The target is a single-stranded DNA-binding protein from Veillonella.

Target sequence: MISQNEVHLAGWLVNDAVVGYTKDNREVAIFTMVTYRDNDREKKEYHRVVSLRNASEIGILKSGEGVHVWGTLHTRTYTTKNGIEKTVTEIVAHNVTMEM

Starting nanobody, numbered sequentially along the chain: QVQLQESGGGLVQPGGSLRLSCAASGDLSIDATVGWYRQSPGKQRELVATIGSNGITNHVYSVKGRFTISRENAKNAWYLQMNSLKPEDTGVYYCHAFDINLGQSWGQGTQVTVSS

Predicted structure:
Amino acid sequence: MISQNEVHLAGWLVNDAVVGYTKDNREVAIFTMVTYRDNDREKKEYHRVVSLRNASEIGILKSGEGVHVWGTLHTRTYTTKNGIEKTVTEIVAHNVTMEM
Amino acid sequence: QVQLQESGGGLVQPGGSLRLSCAASGDLSIDATVGWYRQSPGKQRELVATIGSNGITNHVYSVKGRFTISRENAKNAWYLQMNSLKPEDTGVYYCHAFDINLGQSWGQGTQVTVSS
Repeated sequence: MISQNEVHLAGWLVNDAVVGYTKDNREVAIFTMVTYRDNDREKKEYHRVVSLRNASEIGILKSGEGVHVWGTLHTRTYTTKNGIEKTVTEIVAHNVTMEM
Repeated sequence: QVQLQESGGGLVQPGGSLRLSCAASGDLSIDATVGWYRQSPGKQRELVATIGSNGITNHVYSVKGRFTISRENAKNAWYLQMNSLKPEDTGVYYCHAFDINLGQSWGQGTQVTVSS
């Protein structure tokens, strides 16, 4: 059996993209985008997107801009300063394009 | 929830030195990458230098060899030693903290002016 993990989303940024450097000194861009379940504007789904490719180009994207994202789902656990474990699911993008 | 405060800016002649300090209060992540950005009049904010939690540094080409970033983890503080200052180094310098889980924080900025 060969597992598959592929994500393809089209939606809009809900905040400006943020660019920073990981502890491994890799440039990264992050943003949250919204999609609408069943195209119902009351059924918002928020997706965290992380890109290690083209981060500076992605970093110019602003809240409200339409985007098309291809990537994979990654789930990871991190520990807060207070010792609380949190699980986050994010999309690691290998392609992000503007959608008109 | 992280607040950043810069200090050490000022007026200096070309060839002079300044040392900027940033102090963080609140929940700075142990994995945060910290650094300095600057904004010259009429230009976009640009990266100057970063230092990761593991001590790996990065300096933009125009300041390499003249500026040195350092970090004191016990104090949640980091510093930018600026030597051989030039007029083109003039601008507002902002300290910055980035964590992939918690987002980013900016300081308020400190003015650096290099003028004859």

All structures and binding effects here are computed predictions, not experimental findings.

## Design 1: G52T, S53G

In the binder's CDR2, Gly52 has no steady contact and Ser53 only grazes the target's Lys23. With G52T and S53G, binding would probably improve, so this becomes the running best. Thr52 hydrogen-bonds to the Lys23 backbone and packs against Lys23 and Asn25, while binder residues Asp31, Asn54 and Asn58 gain contacts nearby. Threonine plausibly anchors the loop while glycine eases its turn.

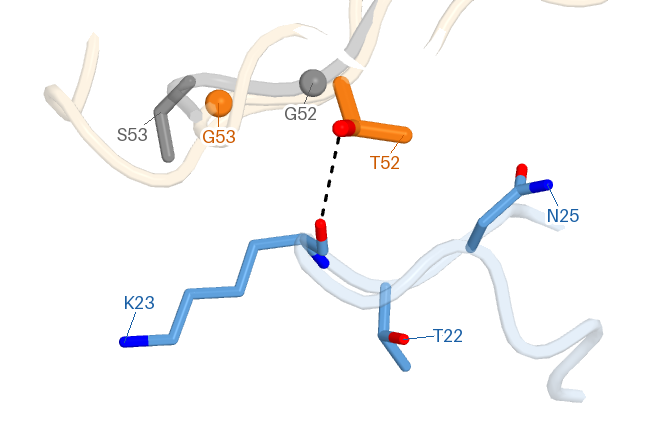
G52T and S53G beside target Thr22, Lys23 and Asn25, with old side chains gray, new ones orange and target residues blue. Only one of the repeated predictions is pictured each time, with dashes for its possible hydrogen bonds; the discussion ignores those that don't recur across predictions.

## Design 2: N54T

Binder Asn54 hydrogen-bonds to the target's Asp24 and the Lys23 backbone. N54T leaves predicted binding about the same, and the running best stands. Thr54 has no steady contact, though binder Leu47 regains packing on target Tyr21. The asparagine's bonds may be worth little overall.

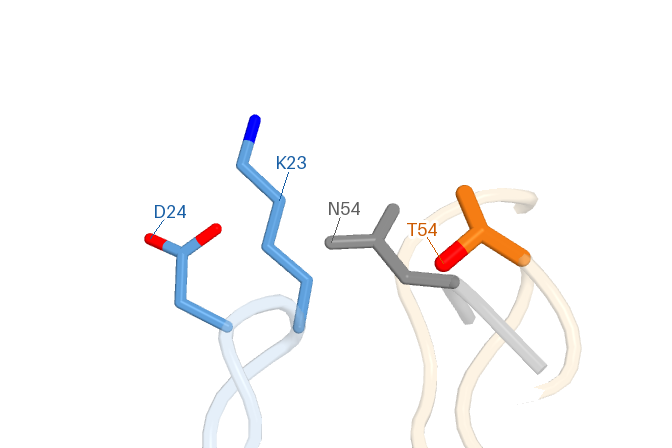
N54T beside target Lys23 and Asp24.

## Design 3: G26E, I56P

Gly26 in CDR1 brushes the target's Lys81, and Ile56 in CDR2 packs against its Asp24 and Asn25. The G26E and I56P variant is predicted to bind far worse and is dropped. No reliable pose emerges. Losing glycine or adding proline restricts the backbone, so either could distort a loop.

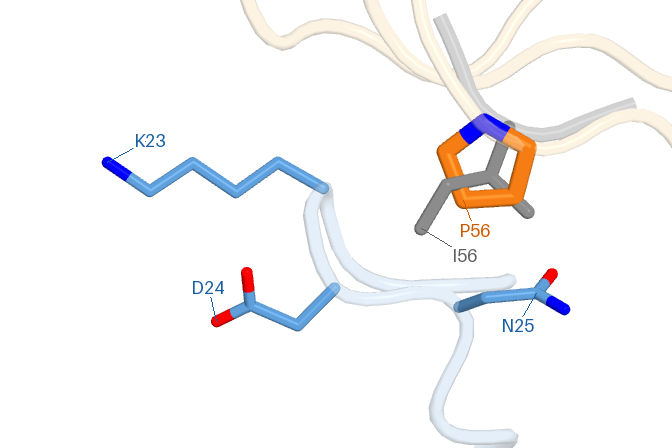
I56P overlaid on the earlier pose, with target Lys23, Asp24 and Asn25.

## Design 4: D31S, I100V

Asp31 in CDR1 forms a salt bridge with target Lys23, and the backbone of Ile100 in CDR3 hydrogen-bonds to target Arg48. With D31S and I100V, predicted affinity is sharply down, and neither is kept. The binder cannot be placed with confidence. Losing the charge pair is a plausible cause, but the shorter valine may also matter.

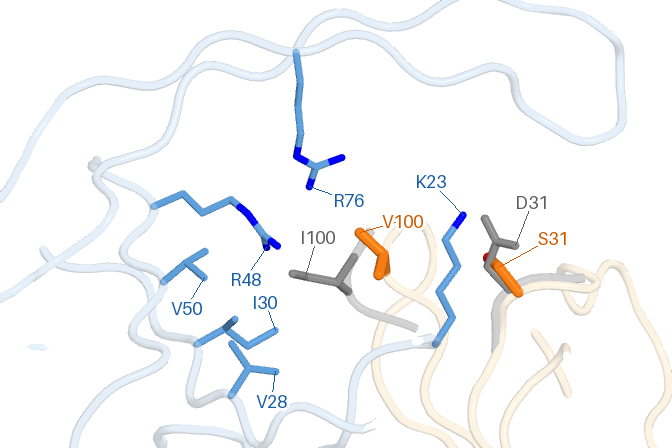
I100V and D31S overlaid on the earlier pose, with target Lys23, Val28, Ile30 and Arg48.

## Design 5: D27L, T50R, I56N

Binder Asp27 forms a salt bridge with target Lys81, Thr50 has no steady contact, and Ile56 lies against target Asp24 and Asn25. D27L, T50R and I56N together would probably strengthen binding, making this the running best. Leu27 packs on Lys81, Asn56 on Asn25, and Arg50 reaches the target's Tyr21. Arginine's long, flat-ended side chain suits an aromatic ring, although this design cannot apportion the credit.

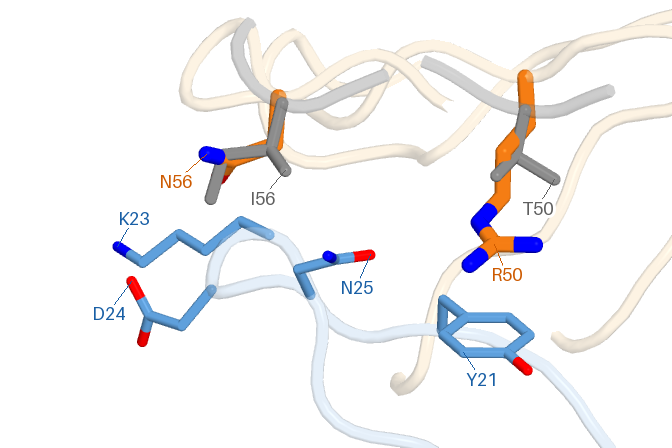
I56N and T50R beside target Tyr21, Lys23, Asp24 and Asn25.

## Design 6: L27I, D31L, T33I

In CDR1, Leu27 touches target Lys81, Asp31 pairs with Lys23, and Thr33 hydrogen-bonds to the backbone of Tyr21 and Thr22. Combining L27I, D31L and T33I severely impairs predicted binding, so the design is discarded. Its pose is uncertain, but hydrocarbon side chains can supply neither the salt bridge nor the hydroxyl's bonds, which may explain the loss.

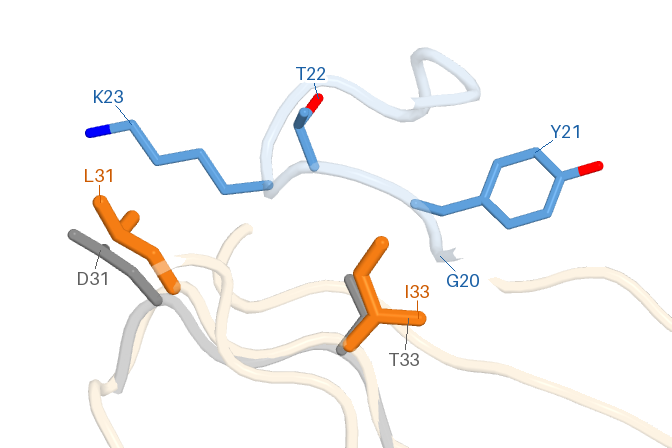
T33I and D31L overlaid on the earlier pose, with target Gly20, Tyr21, Thr22 and Lys23.

## Design 7: L28P, G53A, N54D

Binder Leu28 and Gly53 skim target Lys81 and Lys23 respectively, while Asn54 bonds to Lys23 and Asp24. The L28P, G53A and N54D variant is expected to bind much more weakly and is set aside. There is no dependable pose. Proline or alanine could strain the loops, or Asp54 could repel the target's Asp24.

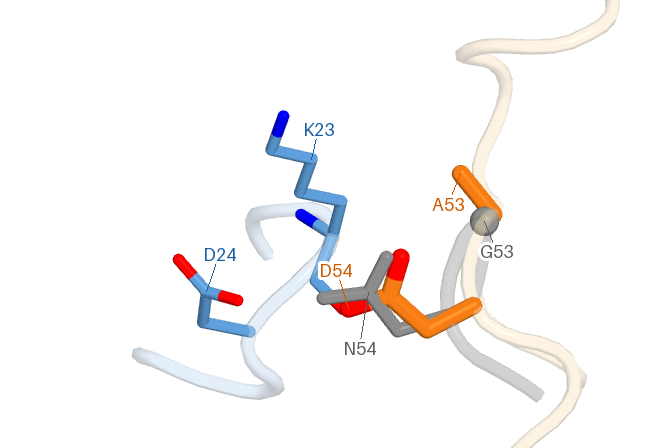
N54D and G53A overlaid on the earlier pose, with target Lys23 and Asp24.

## Design 8: I100W

Binder Ile100 holds target Arg48 through its backbone. With I100W, predicted affinity is down, and isoleucine stays. Trp100 keeps that bond, packs against target Thr22, Val28 and Val50, and hydrogen-bonds to Glu90. These added contacts do not explain the decline; perhaps the large ring fits only with strain.

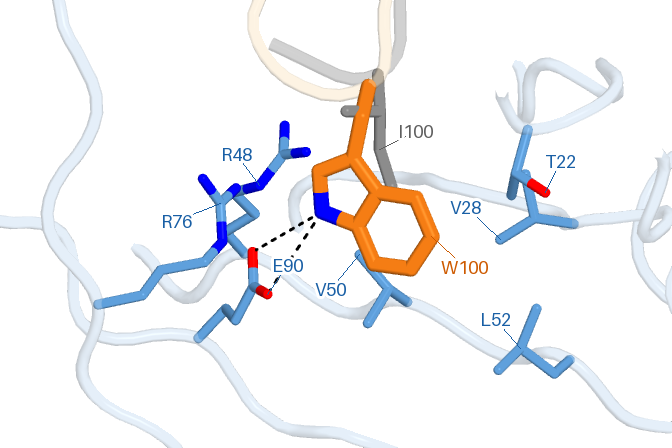
I100W among target Thr22, Val28, Arg48, Val50 and Glu90.

## Design 9: I30D

The binder's Ile30, in CDR1, has no steady contact. I30D would probably improve binding greatly, and it joins the running best. Asp30 forms a salt bridge with target Lys81, binder Asn73 gains a backbone hydrogen bond to the same lysine, and Leu27 packs on target Asn82. An idle hydrophobic residue becomes a charge partner, which likely secures this target loop.

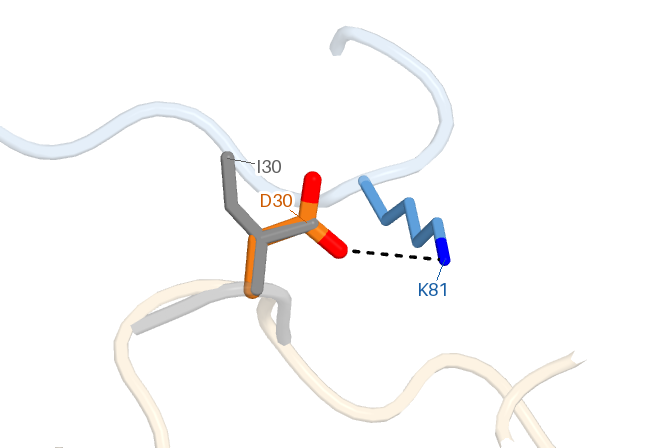
I30D beside target Lys81.

## Design 10: R50K, G53K

Binder Arg50 rests on target Tyr21, and Gly53 grazes Lys23. R50K with G53K greatly weakens predicted binding, so both are rejected. Lys50 still touches Tyr21 and bonds to Asn25, but the pose shifts, and binder Thr52 and Asn54 each lose a bond to the Lys23 backbone. A side chain at 53 may disturb the turn.

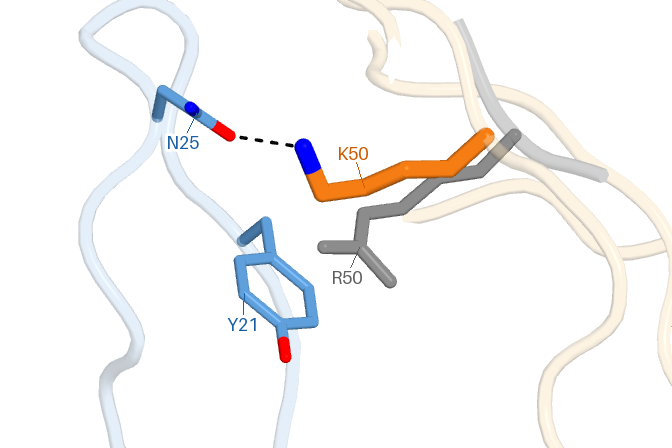
R50K beside target Tyr21 and Asn25.

## Design 11: F98L

Phe98 in CDR3 covers the target's strand from Val18 to Tyr21, along with its Val28 and Ile30. The F98L variant is predicted to bind far worse, so phenylalanine remains. No convincing pose is found. Leucine is also hydrophobic, which suggests that this patch needs the breadth of a flat ring.

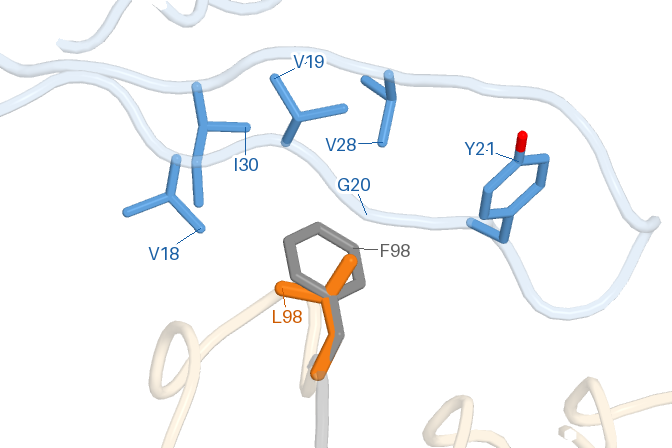
F98L overlaid on the earlier pose, with target Val18 to Tyr21, Val28 and Ile30.

## Design 12: L27G, D99Y, I100W

Binder Leu27 packs on target Asn82, Asp99 brushes target Ile30, and Ile100 now lies against target Val28 and Ile30. With L27G, D99Y and I100W, predicted affinity falls steeply, and the running best holds. Trp100 again packs widely, but Tyr99 finds no steady partner, and binder Asp30 and Asn73 lose their bonds to Lys81. Releasing that loop may compound tryptophan's cost.

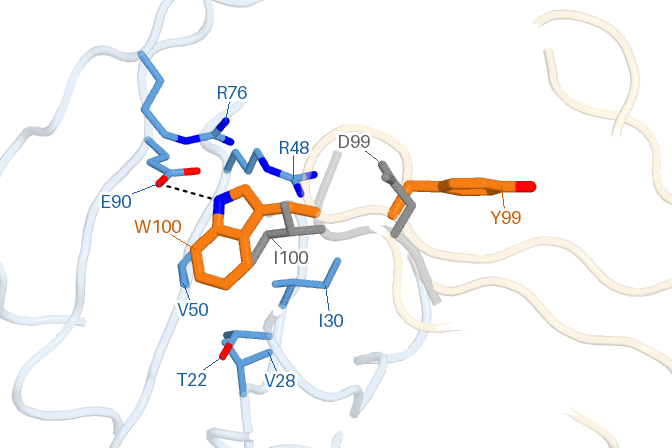
I100W and D99Y near target Thr22, Val28, Ile30, Val50 and Arg76.

## Design 13: R50T

Binder Arg50 packs against target Tyr21. Reverting it with R50T would probably compromise binding, so arginine is retained. Thr50 makes no steady contact, and binder Asn73 loses its bond to Lys81, although Asn58 regains one to Asn25. This single substitution suggests that arginine contributed to the gain in design 5.

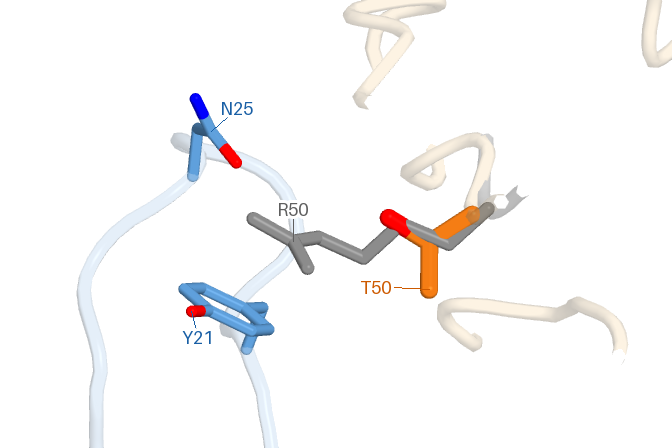
R50T beside target Tyr21 and Asn25.

## Design 14: D30E, G53T, D99G

Binder Asp30 pairs with target Lys81, while Gly53 and Asp99 lightly touch target Lys23 and Ile30 respectively. D30E, G53T and D99G together cut predicted binding drastically and are not adopted. The pose is unresolved. Glutamate keeps the charge, so its extra length or altered flexibility in the other loops could be responsible.

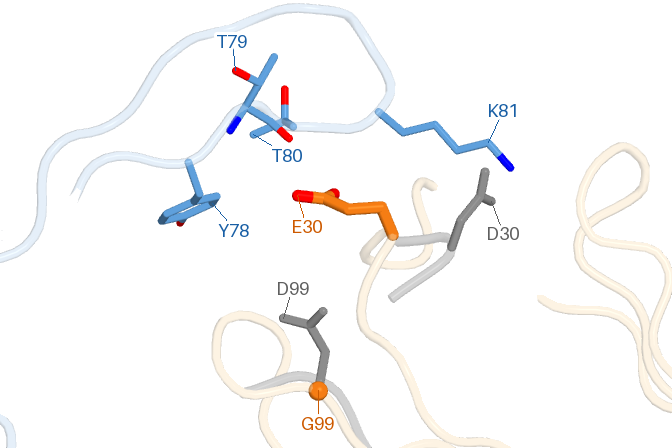
D30E and D99G overlaid on the earlier pose, with target Tyr78 to Lys81.

## Design 15: R50T, G53S

Binder Arg50 lies on target Tyr21, with Gly53 at the edge of Lys23. The R50T and G53S variant is expected to bind far worse and is left behind. Thr50 touches Tyr21 here, but binder Thr52 and Asn54 each lose a bond to the Lys23 backbone, as in design 10. The drop exceeds that of R50T alone, suggesting that glycine lets its neighbors align.

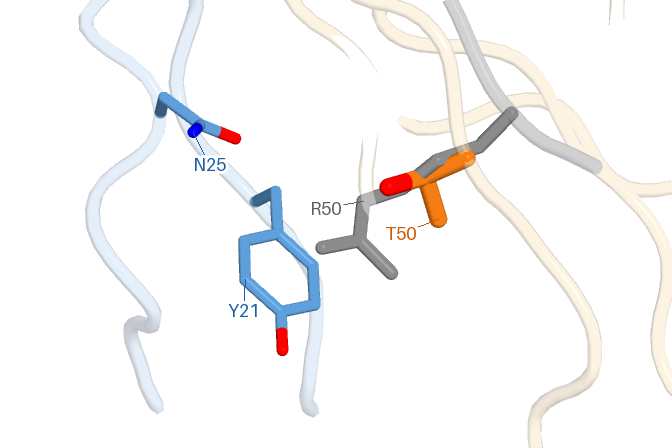
R50T beside target Tyr21 and Asn25.

## Design 16: N54Q

Binder Asn54 bonds to target Lys23 and Asp24. With N54Q, predicted affinity is essentially flat, and the running best is unchanged. Gln54 keeps the backbone-to-backbone bond with Lys23 and packs against both residues. As with threonine, losing asparagine's side-chain bonds appears to cost little.

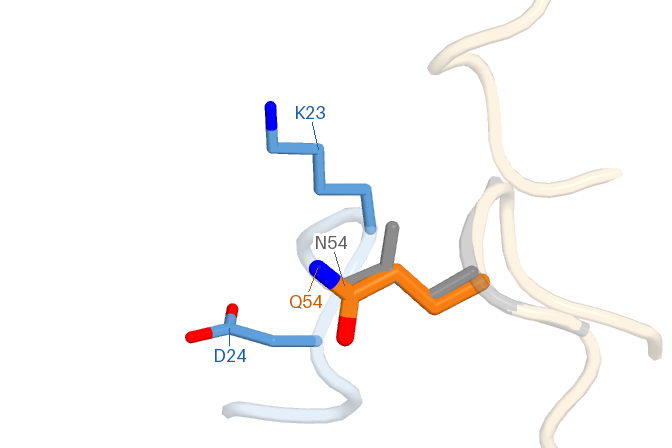
N54Q beside target Lys23 and Asp24.

## What the predictions favor

Design 9 is the best overall, carrying D27L, I30D, T50R, G52T, S53G and I56N, and is predicted to bind far better than the start.

Final sequence: QVQLQESGGGLVQPGGSLRLSCAASGLLSDDATVGWYRQSPGKQRELVARITGNGNTNHVYSVKGRFTISRENAKNAWYLQMNSLKPEDTGVYYCHAFDINLGQSWGQGTQVTVSS

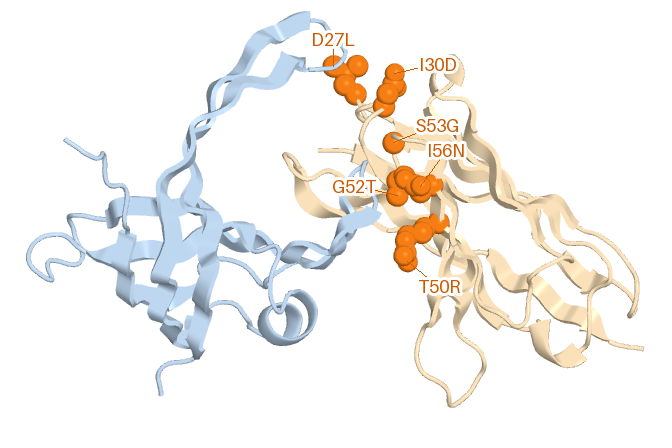
The final complex, target pale blue and binder pale orange, with side chains that differ from the start as orange spheres.

Against the target's hydrophobic strands, the predictions favor an aromatic ring at binder position 98, isoleucine over tryptophan at 100, and arginine at 50 to reach Tyr21. The target's loop lysines suit acidic partners: Asp30 for Lys81 and, less directly tested, Asp31 for Lys23. Binder Thr33 and Thr52 offer hydroxyls to the target backbone from Tyr21 to Lys23, apparently helped by Gly53, while position 54 tolerates threonine or glutamine.

The predictions argue against shrinking Phe98, adding bulk at 100 merely to gain contacts, or giving position 53 a side chain. Loop prolines and the removal of Asp31 or Thr33 also look risky, though these appear only alongside other substitutions.